The surface this nanobody covers belongs to a STAS/SEC14 domain-containing protein from Oceanospirillales. It spans the target's N-terminal strand and loop, neighbouring strands with acidic loops at their ends, and the start of a helix near the C-terminus.

The target sequence: MLSILPDTAGDLIVVQASDSLTADDYKDVLVPLIEEKLPTYGPLRVVIYLDPSFTGMEAGAIWEDAKLGLSHTEDFLRVALVGGPDWIEWATKLGNHLIKGETQHFEERQFLQALHWVDDAKA

The starting nanobody: QLQLVESGGGLVQPGGSLRLSCEASGFTLRGSDSYWYRQAPGKQRELVAFIGREDTPSYADSVKGRFTISRDNAKNTVYLQMNSLRPEDTAIYYCVTAVRSGRTSETYWGKGTPVTVSS

Predicted structure:
């Protein structure tokens, strides 16, 4: 399940992933939000908070995530993945190969550092 | 009515301490994510502290080591203990809670409590 968090504004998207991510989470929540913001704000900054209940992604969600990255390679300046199981670090490295922008993993206690990092796109 | 009410703000000298409280009514804070934002005059709103639904805290670098966020589920209240206060901490402080509602999250904002750090 994806939930939009109150930090979402302008070119910044902040979402919380809980339990299992489905293809519908991408199609119904993330993709519409990206498509709403891109025409107005240009390339986006994204934070995905993987809360303690997060268990993984269904195969449909993995496919939707890959399609989104590959179809929007220049549309993401920075993507932060916060928390999650140990395999998230590997997914972060793959993200750096799929998009032109930067993808970085942060520990759960670094949520605010992740928010600051995506906002500091001038680096 | 679903409400968040902040209290505990005021005038304090540099180096002093304040404890902000945020009491929820009409919903429970257990299992929610809670935030403290601040906004100084003429500046953008800034997130300073976060506490996740499993009580994992996170802090902005500017307040880390000085501020502590906590939640008391029995009192349905979130706290911000602010120590070693500096003039740059002067702002209106807002409590915010994101509550899961099915497949979406609803966000509730308090009205804010002013904090002034001045000699």
């Amino acid at each position: 399940m994806l939930s939009i968090l109150p930090d979402t504004a302008g070119d910044l998207i902040v979402v919380q992933a809980s339990d299992s991510l489905t293809a519908d989470d991408y199609k119904d929540v993330l993709v519409p939000l990206i498509e709403e913001k891109l025409p107005t704000y240009g390339p986006l900054r994204v934070v995905i908070y993987l809360d303690p209940s997060f268990t993984g992604m269904e195969a449909g969600a993995i496919w939707e995530d890959a399609k989104l990255g590959l179809s929007h390679t220049e549309d993401f300046l920075r993507v932060a993945l916060v928390g999650g199981p140990d395999w998230i670090e590997w997914a972060t490295k793959l993200g750096n190969h799929l998009i032109k922008g930067e993808t970085q993993h942060f520990e759960e206690r670094q949520f605010l550092q992740a928010l600051h990092w995506v906002d500091d796109a001038k680096a | 009515q679903l409400q968040l009410v902040e209290s505990g703000g005021g005038l304090v000298q540099p180096g002093g301490s304040l404890r902000l409280s945020c009491e929820a009514s009409g919903f429970t804070l257990r299992g929610s994510d809670s935030y403290w934002y601040r906004q100084a005059p003429g500046k953008q709103r800034e997130l300073v502290a976060f506490i996740g639904r499993e009580d994992t805290p996170s802090y902005a670098d500017s307040v880390k080591g000085r501020f502590t966020i906590s939640r008391d589920n029995a009192k349905n209240t979130v706290y911000l203990q602010m120590n070693s206060l500096r003039p740059e901490d002067t702002a209106i402080y807002y409590c915010v809670t994101a509550v899961r509602s099915g497949r979406t999250s609803e966000t509730y904002w308090g009205k804010g409590t002013p904090v002034t750090v001045s000699s």

Every structure and outcome here is computed, and none has been measured. Residues are numbered sequentially along each chain, not by an antibody scheme. Each step mutates the binder and is compared with the parent, the best design so far.

Step 1, T56->I + R100->Y, ranks higher than the starting design and becomes the parent. In CDR2, isoleucine lies against the target's E108 and R109 as threonine did, offering their carbon stems more nonpolar surface. In CDR3, arginine touched target M1, hydrogen-bonded to S18 and formed a salt bridge with D19, whereas tyrosine rests on S3 and L5. The binder's Y35 also gains a hydrogen bond to target D7. Either mutation could be responsible for the gain.

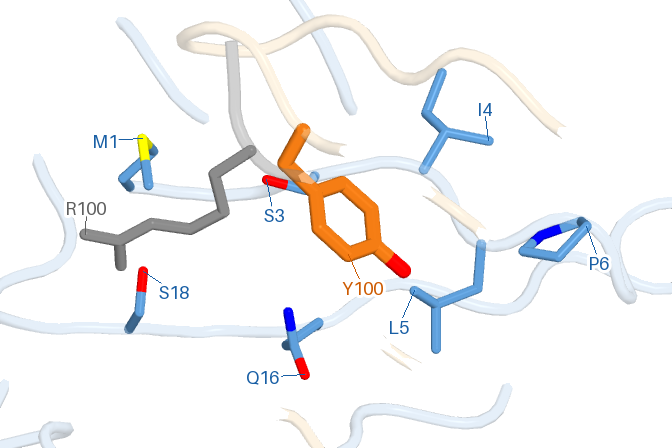
R100->Y near target M1, S3, L5 and S18, with the old side chain in gray, the new one in orange and target residues in blue. Each close-up shows one of several predicted models, with close polar atoms joined by dashes; a bond that most other predictions lack is treated as absent in the text.

Step 2, S105->W + T107->Y, ranks far lower. In the parent's CDR3, S105 hydrogen-bonds to the backbone of target I4, and T107 sits against target P6. The variant cannot be placed reliably on the target, so its contacts are unknown, though the large rings may not fit where small side chains did.

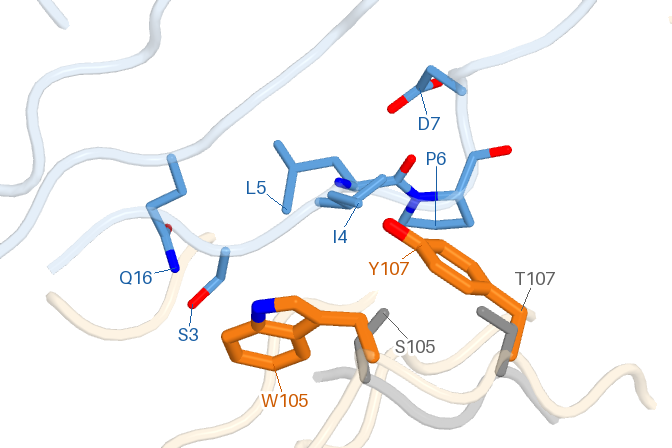
S105->W + T107->Y laid onto the parent's pose, beside target I4, L5 and P6.

With A98->H + Y100->R in step 3, the modelled interface improves, and both mutations carry forward. Position 98 in CDR3 trades alanine's contact with target P6 for histidine's with L5. The restored arginine leaves the tyrosine's site on target S3 and L5 to lie along Q16 and S18, hydrogen-bonding to Q16 and pairing with D51. A positive charge plausibly suits this acidic edge, but its share cannot be separated from the histidine's. The gain comes even though binder Y35 lets go of target D7.

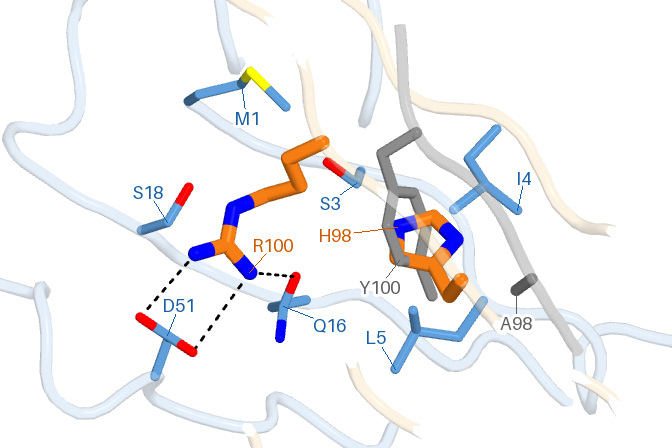
A98->H + Y100->R with target L5, Q16, S18 and D51.

Step 4, D33->L + R53->S, is predicted to strengthen binding and gives the new parent. In CDR1, aspartate hydrogen-bonded to target Q16 but sat near the like charge of D51. Leucine removes that repulsion and nestles among target L5, Q16 and Y49, a largely nonpolar patch. In CDR2, serine replaces arginine's salt bridge to target D51 with a hydrogen bond and gives up the contact with P52. Binder Y35 regains target D7, and binder H98 now hydrogen-bonds to target S3. The leucine offers an appealing explanation, although it is not tested alone.

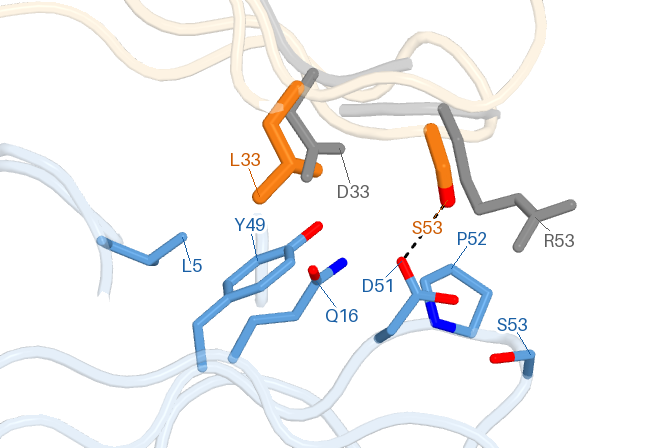
D33->L + R53->S among target L5, Q16, Y49, D51 and P52.

L33->N + Y35->K, step 5, is a poorer predicted binder. Asparagine hydrogen-bonds to target Q16 but loses leucine's packing, while lysine forms a salt bridge with target D7 but loses the ring's contact with P6. Hydrogen bonds from binder S53, H98 and R100 also disappear. The new polar pairings apparently do not repay what is lost.

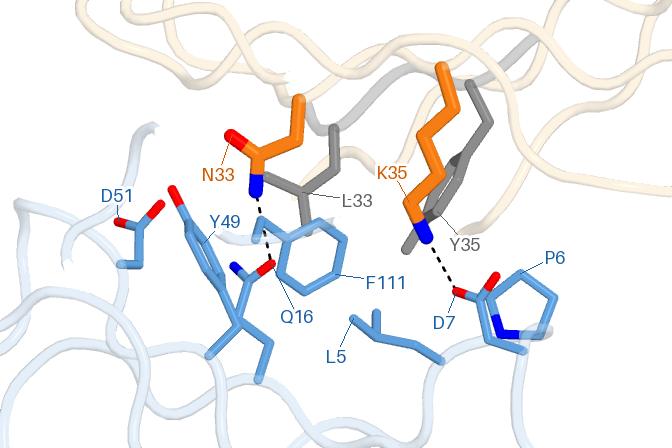
L33->N + Y35->K facing target L5, P6, D7, Q16 and Y49.

In step 6, S53->R + S58->D, the modelled interface deteriorates sharply. Arginine recovers its salt bridge with target D51. In the parent's CDR2, S58 hydrogen-bonds to the backbone of target R109, F111 and L112, where the helix begins. Aspartate loses the bond to R109, and binder Y59 and D61 lose theirs to target Q113. Since earlier parents carried R53, suspicion falls mainly on the aspartate, which cannot donate a hydrogen bond as serine's hydroxyl does.

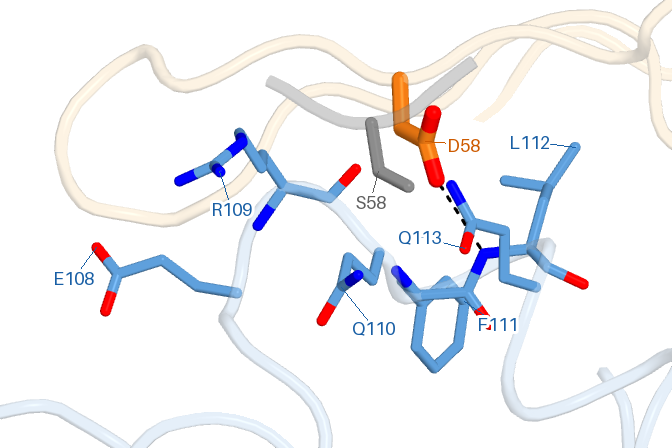
S58->D beside the target stretch from E108 to Q113.

Step 7, S53->T + S58->Y, ranks far below the parent. Threonine preserves the hydrogen bond to target D51. Tyrosine bonds to the backbone of target E108 instead of serine's partners, and binder I56 comes away from target E108 and R109. The ring probably holds its hydroxyl too far out to stand in for serine.

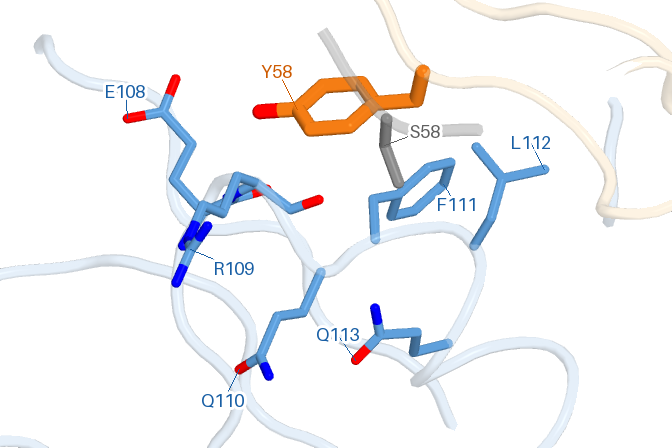
S58->Y with target E108, R109, F111 and L112.

F50->G + S58->E in step 8 is predicted to weaken binding greatly. It removes the CDR2 ring that lies against target Y49 and F111, and puts a long acid in place of the backbone-binding serine. No dependable model of the complex emerges, so the damage cannot be divided between them.

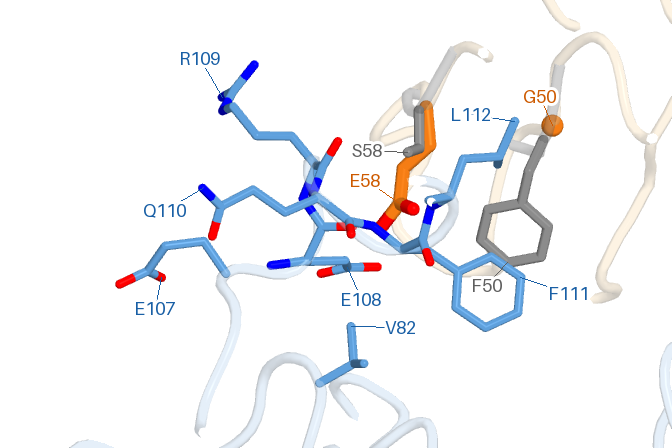
F50->G + S58->E laid onto the parent's pose, near target R109, F111 and L112.

Step 9, V96->D + T104->M, yields a much poorer predicted binder. In CDR3, valine rested on target P6 and threonine only grazed M1; neither replacement keeps a stable contact. Binder R100 loses its salt bridge to target D51, though binder R103 gains one to target D28. A likely cost is placing a charge where a nonpolar side chain met the proline.

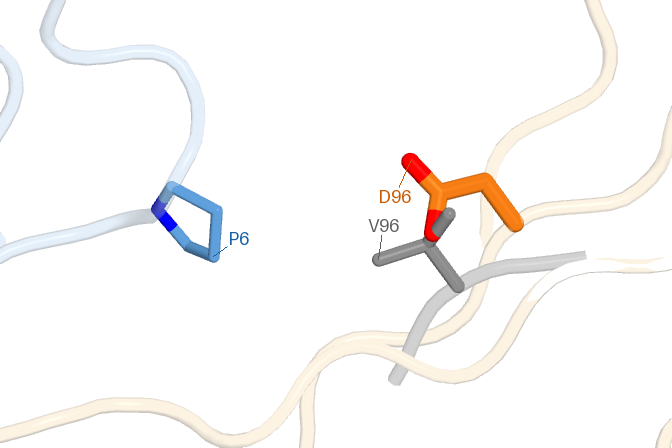
V96->D next to target P6.

After H98->T + G102->L in step 10, the ranking is about the same, and the parent stays. Threonine only brushes target L5 and P6, without histidine's hydrogen bond to S3, and binder Y35 loses target D7. Leucine in CDR3 hardly reaches target M1, like the glycine before it. The contacts do not explain why these losses cost so little.

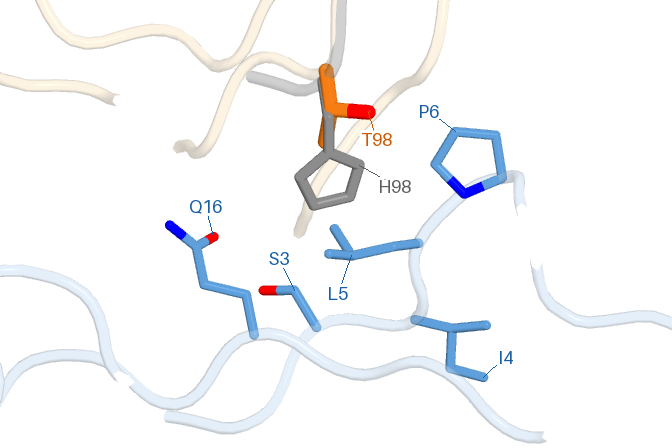
H98->T alongside target S3, L5 and P6.

Step 11, E54->F + T107->I, leaves predicted binding essentially unchanged and is not kept. Position 54 in CDR2 still leans on target P52, and position 107 on target P6. Making these side chains more hydrophobic brings them no new partners and no evident net benefit.

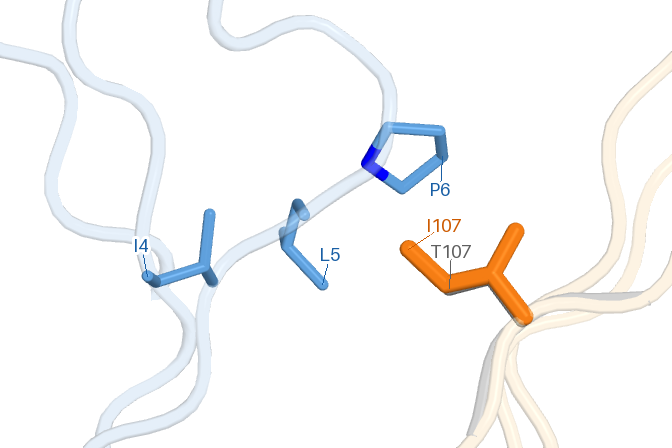
T107->I near target I4, L5 and P6.

I56->S + H98->L, step 12, ranks lower. Serine still touches target E108 but no longer R109, while leucine keeps target L5 but cannot hydrogen-bond to S3. Each mutation sheds a contact. Because step 10 loses the S3 bond without a clear penalty, the shorter side chain at 56 may matter more.

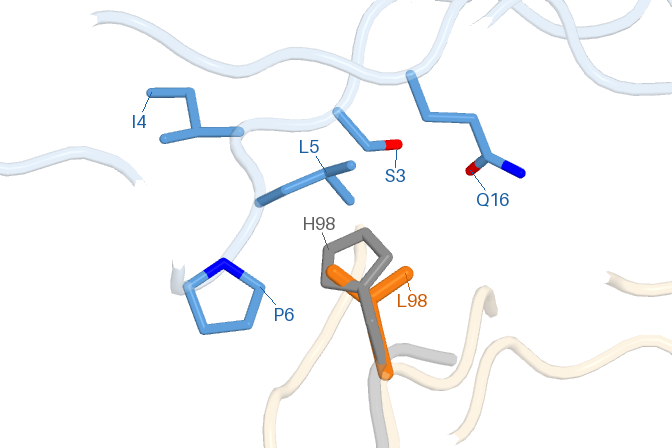
H98->L with target S3, L5 and P6.

In step 13, L33->F + Y59->F is predicted to weaken binding. F33 meets the same target residues as leucine: L5, Q16 and Y49. Position 59 in CDR2 bonds to target Q113 through its backbone, so that link survives. The ring at 33 may fit less comfortably, or the hydroxyl at 59 may matter to the nanobody itself, but the contacts show no clear cause.

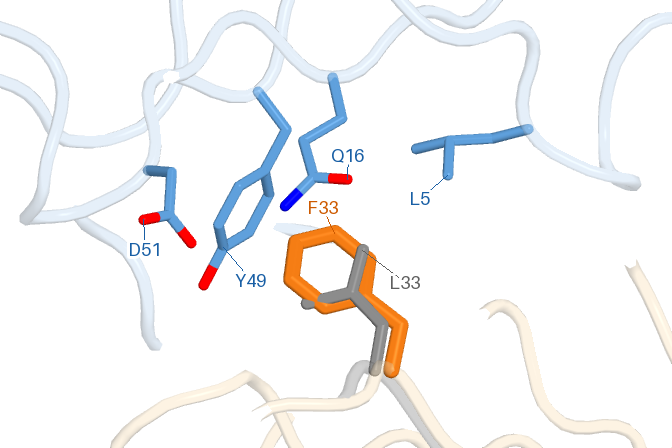
L33->F among target L5, Q16, Y49 and D51.

Step 14, E54->S + T104->R, ranks about level with the parent, which is retained. Serine only skims target P52, where glutamate made firmer contact, and arginine stays as marginal to target M1 as threonine was. Together with step 11, this suggests that position 54 tolerates quite different side chains.

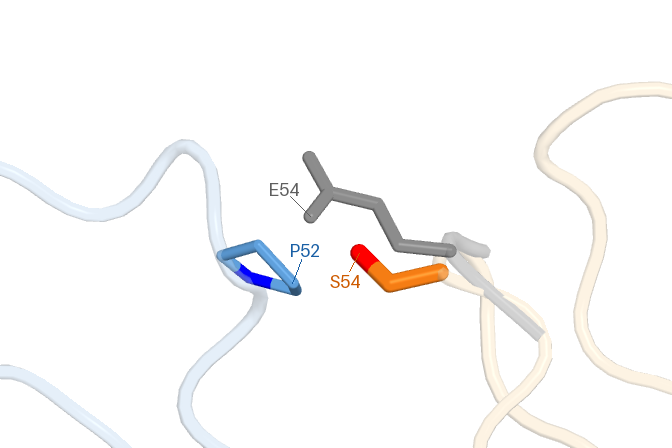
E54->S beside target P52.

With Y35->N + Y59->A in step 15, the modelled interface deteriorates. Asparagine scarcely reaches target P6 and loses tyrosine's packing and hydrogen bond at D7. Alanine keeps the backbone bond to target Q113. The visible loss is therefore at 35, although removing the ring at 59 could also contribute.

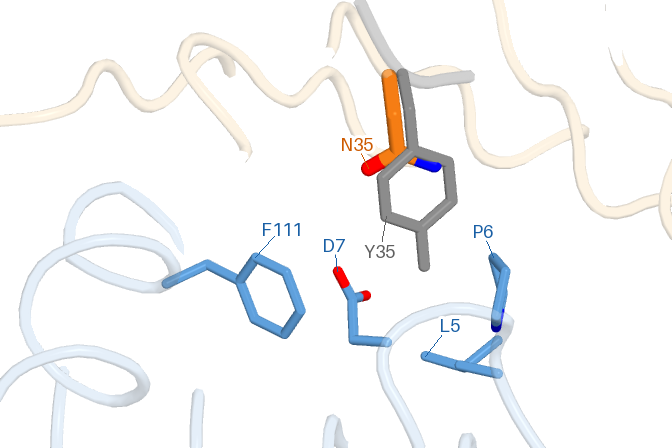
Y35->N facing target L5, P6, D7 and F111.

Step 16, Y35->S + G52->P, is a far poorer predicted binder. Serine makes no lasting contact where tyrosine covered target P6 and D7. Proline presses against target Y49, which glycine only brushed, but it also restricts the backbone and may strain CDR2. That could add to the cost of losing the tyrosine.

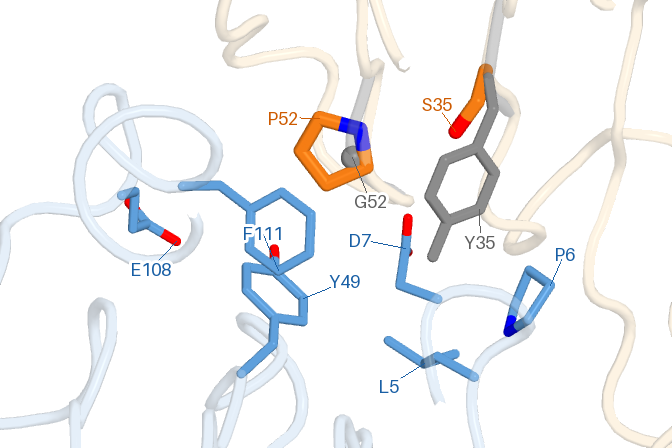
Y35->S + G52->P with target P6, D7, Y49 and E108.

S58->F + V96->Y, step 17, ranks much lower. Aromatic rings replace the serine that bonds to the start of the target helix and the valine that meets target P6. The variant has no reliable placement, so crowding at these sites is only an inference.

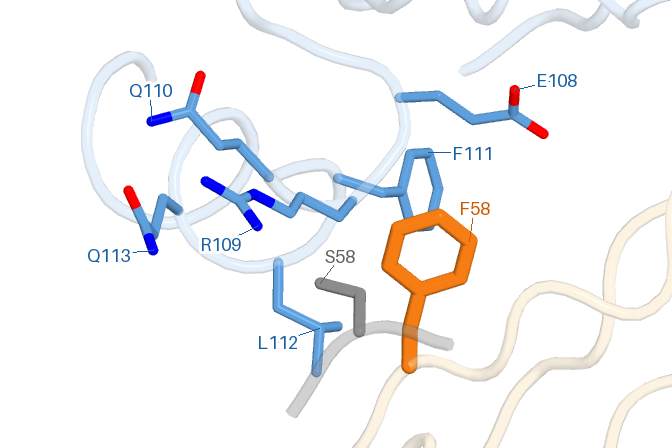
S58->F near target R109, F111 and L112.

The best design overall comes from step 4. It carries D33->L + R53->S + T56->I + A98->H, ranks far higher than the start and has a confidently modelled interface.

Its sequence: QLQLVESGGGLVQPGGSLRLSCEASGFTLRGSLSYWYRQAPGKQRELVAFIGSEDIPSYADSVKGRFTISRDNAKNTVYLQMNSLRPEDTAIYYCVTHVRSGRTSETYWGKGTPVTVSS

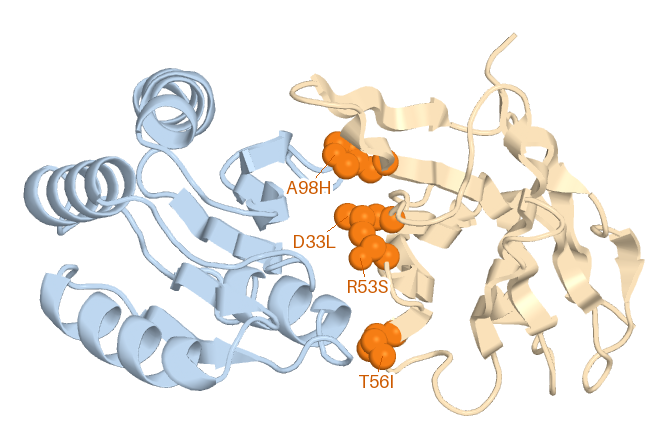
The final complex, with the target in pale blue, the binder in pale orange and side chains that differ from the start as orange spheres.

Against this target, the predictions favor nonpolar packing bordered by well-placed polar groups. The binder's L33 covers target L5 and Y49, its F50 meets target Y49 and F111, and its Y35, V96 and T107 gather around target P6. Tyrosine at 35 also has the reach to hydrogen-bond to target D7, as does framework Y37. At the target helix, the preference is for a small hydroxyl at binder position 58, supported by I56 against target E108 and R109 and by bonds from binder Y59 and D61 to target Q113. Along the acidic edge, binder R100 pairs with target D19 and D51, and binder S53 hydrogen-bonds to the latter.

Because mutations come in pairs, the preferences at single positions remain inferences. Binder positions 54, 102 and 104 look tolerant, and 98 appears to accept threonine as well as histidine. The predictions argue against a polar residue or an aromatic ring at 33, removing the rings at 35 or 50, proline at 52, paired aromatics at 105 and 107, and acidic or bulky side chains at 96. Most consistently, they favor keeping S58: every variant with an acid or an aromatic ring there ranks far lower.